Side-chain replacements in a minibinder against a bacterial glutathione S-transferase domain protein

The target was a bacterial glutathione S-transferase domain protein, possibly just one domain of it. The site was a mostly helical surface, with hydrophobic patches set among polar and charged side chains.

Target sequence: MPERAITWMFAALNTVEPPVLELTTAMIFEGDRSWSKERLPLVKDRVRARLDKLSAHLGVADWLDDAFSAGDLLMVSVLLRLRMSGILDEYQNLAAYVARGEARPAYIRAFAAQFAINAASTSCIGS

Starting minibinder, 63 residues: MSRDEIRQLLLRINRRRLRHNTRRLFRAVRKAVKQGSKRGAMEAFFLDIKQHNIRLLIAYLES

The binder's second helix supplied most of the starting interface, while its first helix rested against target I117, S121 and I125. Each round made one or two binder replacements in the best design so far and was judged against that design. All structures and binding outcomes here were computed, not measured.

Round 1. K38R changed a second-helix lysine that lay against target F29, near the like charge of target R33. Following the replacement, the complex was predicted to be about equally stable. Arginine formed a salt bridge with target E30, but with no net benefit it was not kept.

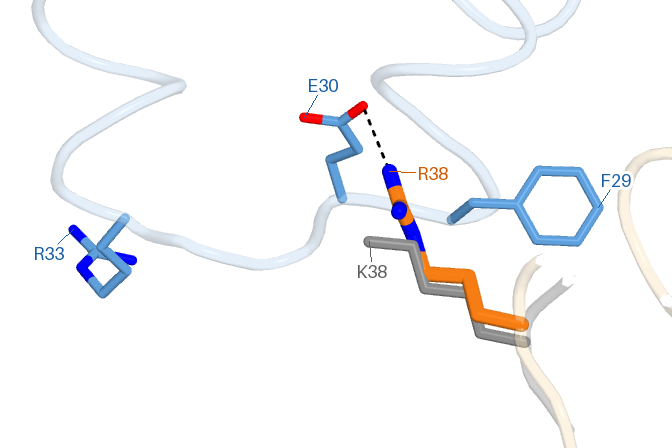
K38R beside target F29, E30 and R33, with the old side chain gray, the new one orange and target residues blue. These views use one predicted model apiece and draw its polar contacts as dashes; the discussion ignores those that don't recur across predictions.

Round 2. R30I and I49H changed a first-helix arginine touching target I125 and a second-helix isoleucine touching target L21 and R81. Predicted binding deteriorated, and the pair was dropped. The binder could not be placed reliably, so its contacts offered no explanation.

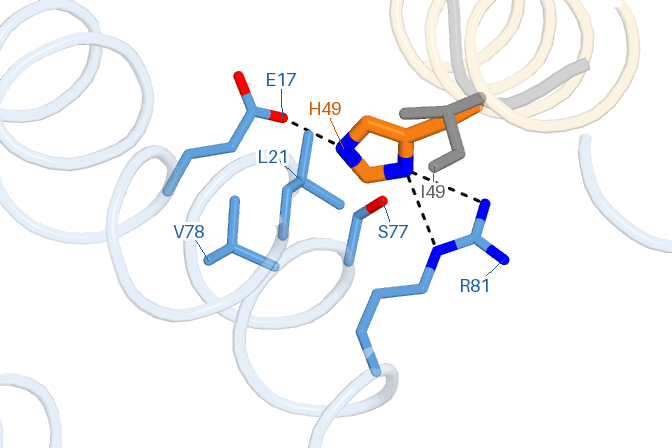
I49H among target E17, L21, S77 and R81.

Round 3. V29A trimmed a first-helix contact with target I125, while R55K replaced a second-helix arginine that lay along target A110, A113 and Q114, hydrogen-bonding to the last. This variant was a drop, expected to bind far worse. No dependable pose emerged, and either smaller side chain might have cost packing.

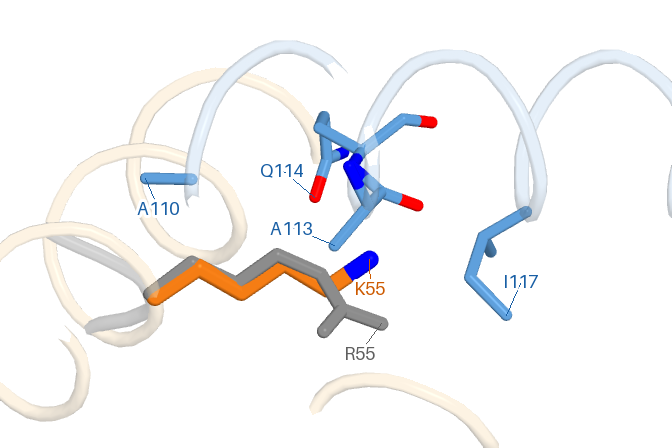
R55K laid onto the earlier design's pose, near target A110, A113, Q114 and I117.

Round 4. Y60K replaced a tyrosine late in the second helix that sat against target F68, S69, A70 and L73. The complex was predicted to be far less stable, so tyrosine stayed. The pose was uncertain, but a flexible, charged chain was probably a poor substitute for a ring on this largely nonpolar patch.

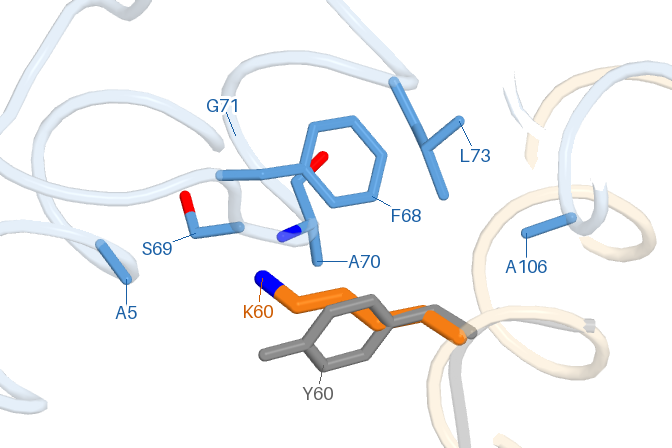
Y60K overlaid on the earlier pose, with target F68, S69, A70 and L73.

Round 5. L56K and A59G changed a leucine nestled against target L73, L74, Y107 and A110, and an alanine that touched target A106 and made a backbone hydrogen bond to target R109. Computed binding deteriorated sharply, and neither was kept. No trustworthy placement was found. Burying a charge or loosening the helix with glycine could each have been responsible.

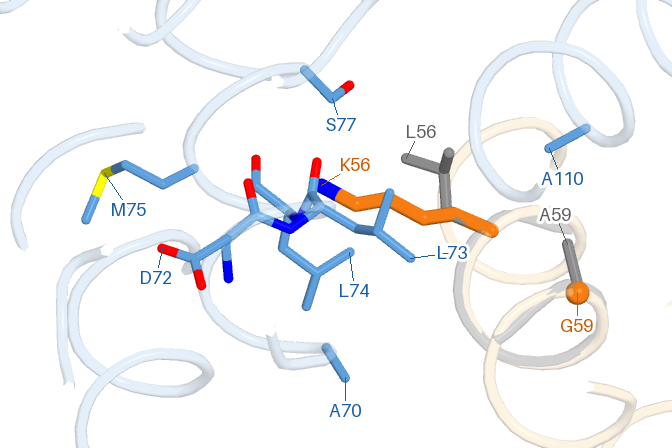
L56K and A59G on the earlier pose, near target L73, L74 and A110.

Round 6. F26Y added a hydroxyl to a first-helix ring touching target I117 and S121, and Y60P removed the ring beside target F68 and L73. The variant was discarded, with far worse predicted binding. Its pose was unresolved. Proline, which disrupts helices, was the likelier culprit, although F26Y was never tested alone.

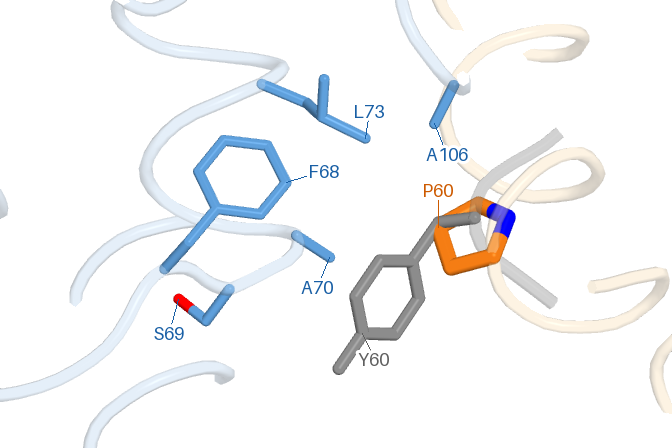
Y60P with target F68, S69, A70 and L73.

Round 7. Y60E put glutamate in place of the tyrosine covering target F68, S69, A70 and L73. The modelled complex was much less stable, leaving the start as the best design so far. There was no reliable pose, but since both charges had fared badly here, losing the ring's packing seemed the common cause.

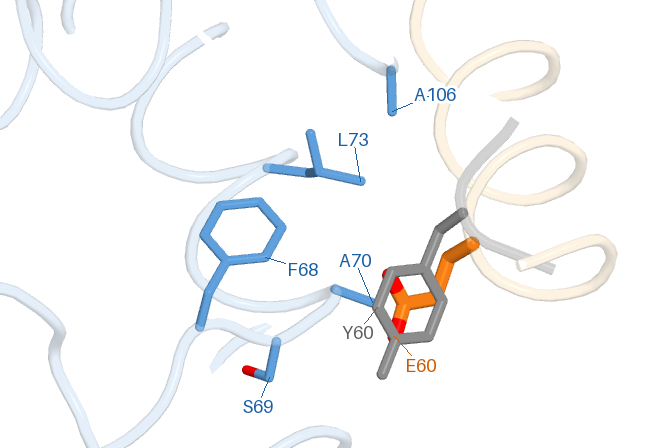
Y60E facing target F68, A70, L73 and A106.

Round 8. H52F replaced a histidine in the middle of the second helix that touched target A110. Predicted binding improved greatly, making this the best design so far. Phenylalanine reached target S77, Y107, A110, F111 and Q114, and its larger, nonpolar ring probably suited that partly aromatic pocket. Binder D48 also gained a backbone hydrogen bond to target Q114, and binder N53 a hydrogen bond to target S77.

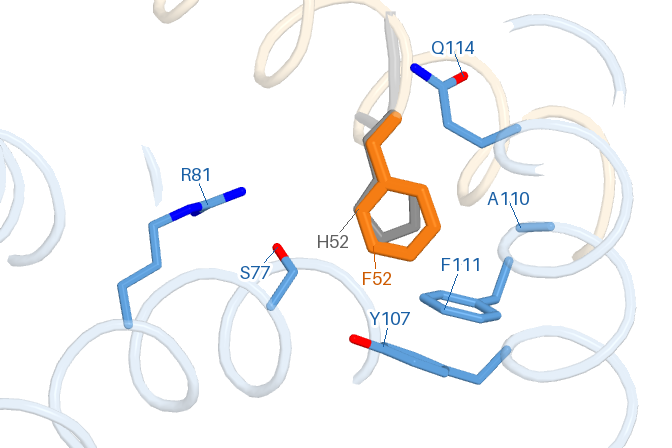
H52F among target S77, Y107, A110, F111 and Q114.

Round 9. R19K changed a first-helix residue with no lasting target contact, and S63D changed the terminal serine that grazed target R109. The prediction was no gain, no loss, so neither was carried forward. Binder K19 stayed off the interface, while D63 formed a salt bridge with target R109, perhaps worth little at a mobile chain end.

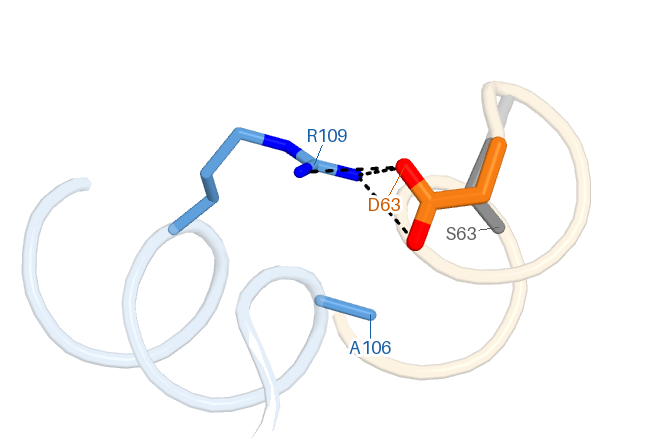
S63D near target A106 and R109.

Round 10. Q51G removed a side chain resting on target Q114, and N53H replaced an asparagine that touched target L74 and hydrogen-bonded to target S77. Following these replacements, the complex was predicted to be more stable, and both were kept. Glycine only brushed Q114, while histidine preserved the asparagine's contacts and added target L13. The first helix also gained packing against target A120, S121 and C124. The extra contact may have helped, but neither replacement could be credited alone.

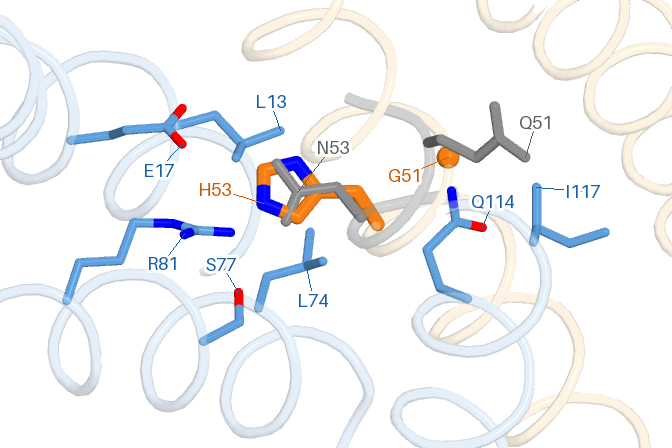
N53H and Q51G with target L13, L74, S77 and Q114.

Round 11. R55N shortened the arginine that ran along target A110 and A113 and hydrogen-bonded to target Q114. Modelled binding deteriorated severely, so arginine stayed. No convincing pose was obtained, though asparagine was plausibly too short to provide the same packing and hydrogen bond.

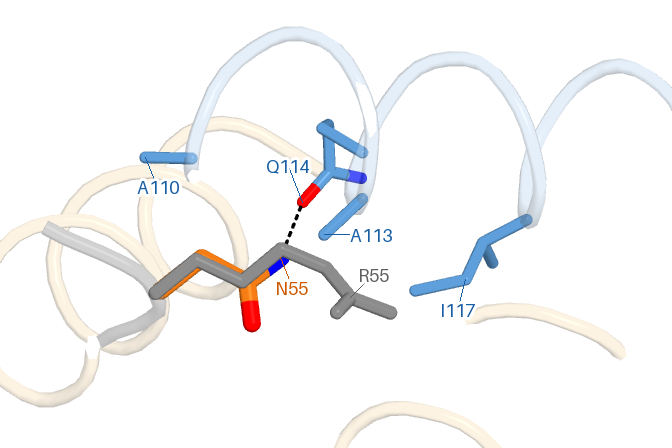
R55N beside target A110, A113 and Q114.

Round 12. N14L changed a first-helix residue with no consistent target contact, and R55K again replaced the arginine on target A110, A113 and Q114. This variant was a keeper, predicted to bind better. Lysine held those contacts, including the Q114 hydrogen bond, and added target I117, while binder L14 remained off the interface. Their contributions could not be separated. The result cast suspicion on V29A in round 3, although the surrounding design had changed.

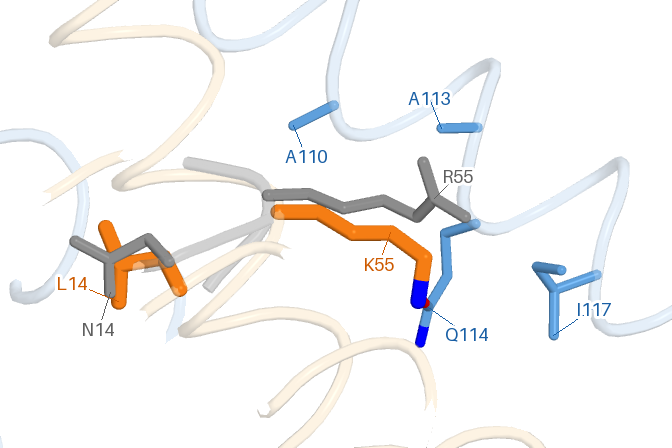
R55K and N14L, with target A110, A113, Q114 and I117.

Round 13. F52H restored histidine where phenylalanine contacted target S77, Y107, A110, F111 and Q114. The computed complex was far less stable, and phenylalanine was retained. Histidine touched only Q114, supporting the inference from round 8 that this pocket needed filling with a hydrophobic ring.

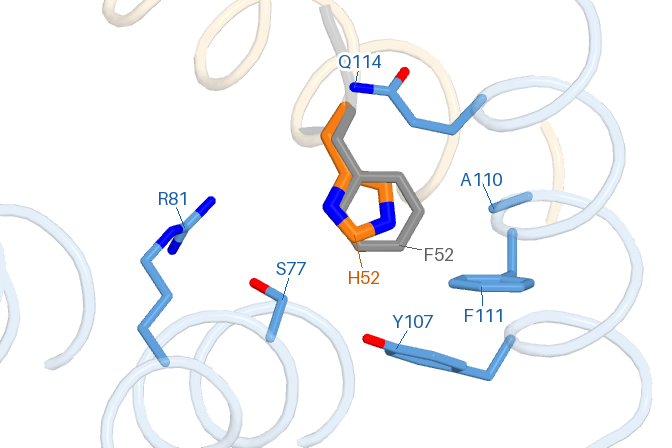
F52H surrounded by target S77, Y107, F111 and Q114.

Round 14. H53L replaced a histidine that lay against target L13 and L74 and by now hydrogen-bonded to target E17. Predicted binding deteriorated steeply, and the replacement was rejected. Leucine kept only the L13 contact, and binder I49 lost touch with target L21. A side chain unable to hydrogen-bond was probably a poor neighbour for the charged E17.

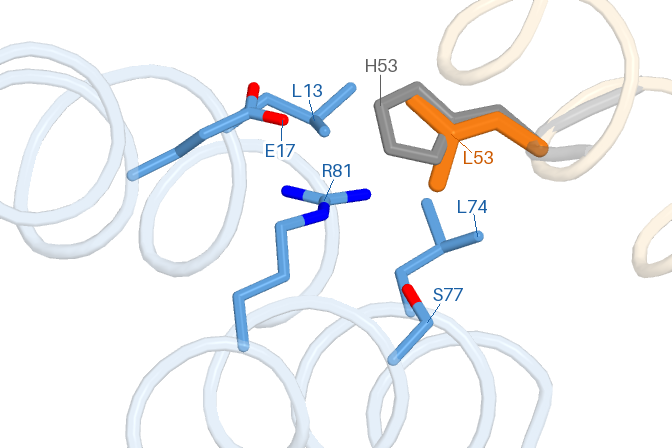
H53L near target L13, E17 and L74.

Round 15. I49V shortened the isoleucine on target L21 and R81, and H53Q replaced the histidine contacting target L13, E17 and L74. The variant brought no predicted gain or loss and was set aside. Valine still touched L21, while glutamine kept the L74 contact and the E17 hydrogen bond. This suggested that hydrogen bonding mattered more than a ring at binder position 53.

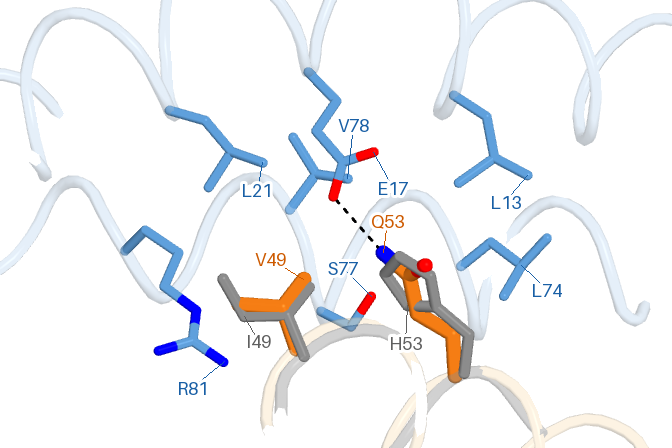
H53Q and I49V with target L13, E17, L21, L74 and R81.

Round 16. K55Q removed the charge from a residue that lay along target A110, A113, Q114 and I117 and hydrogen-bonded to Q114. The complex was predicted to be more stable, and glutamine was carried forward. It kept all of these interactions except the one with I117, and binder V29 picked up target T122. The contacts did not clearly explain the gain, but reach, which asparagine lacked, seemed more important than charge.

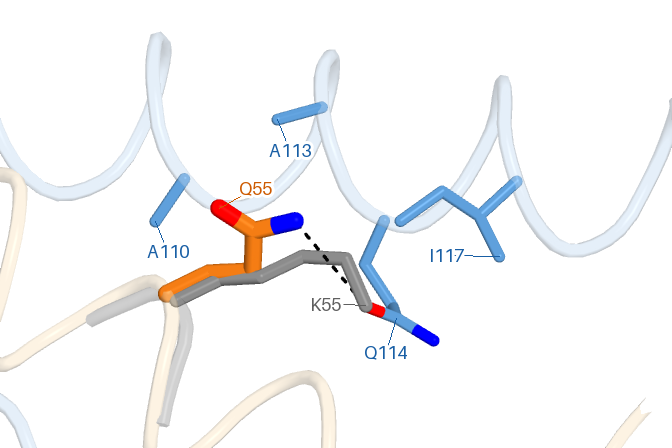
K55Q alongside target A110, A113, Q114 and I117.

Round 17. F45R and L57M changed two second-helix residues, a ring against target T24, T25, I28 and F29 and a leucine against target M9 and L74. Predicted binding remained comparable, and neither was adopted. Arginine hydrogen-bonded to both threonines and still lay on I28 and F29, while methionine touched only M9. New polar contacts may have offset lost packing.

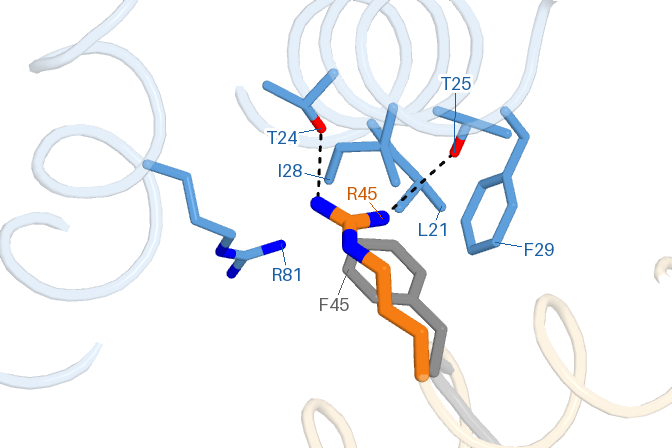
F45R against target T24, T25, I28 and F29.

The best design overall came from round 16 and carried N14L, Q51G, H52F, N53H and R55Q relative to the start. It was predicted to bind far better than the start, with a confidently modelled interface.

Final sequence: MSRDEIRQLLLRILRRRLRHNTRRLFRAVRKAVKQGSKRGAMEAFFLDIKGFHIQLLIAYLES

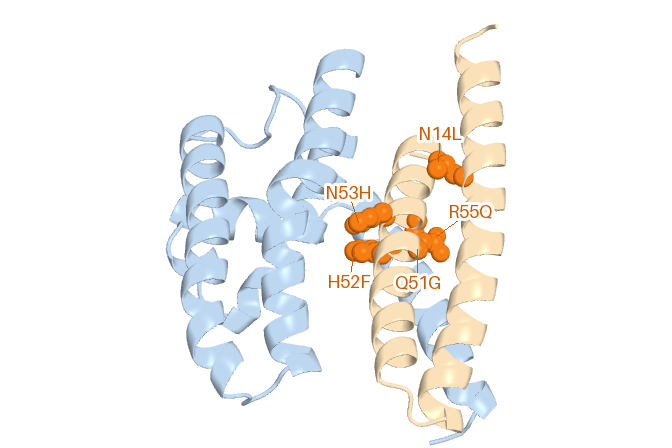
The final complex, with the target pale blue, the binder pale orange and side chains that differ from the start as orange spheres.

The predictions favored a binder anchored through its second helix. The clearest preferences were phenylalanine at position 52, against target Y107 and F111, and tyrosine at 60, against target F68 and L73. Binder position 53 suited a hydrogen-bonding histidine or glutamine near target E17, and 55 suited a long polar side chain reaching target Q114, with glutamine doing best. Hydrophobic packing by binder L56 and V29 also appeared useful, though that evidence came from paired replacements.

The predictions argued against histidine at binder position 52, leucine at 53, asparagine at 55 and either charge at 60. Less certainly, they disfavored lysine at 56 and helix-weakening residues at 59 or 60. Variants that added salt bridges at the edges of the site brought no predicted advantage.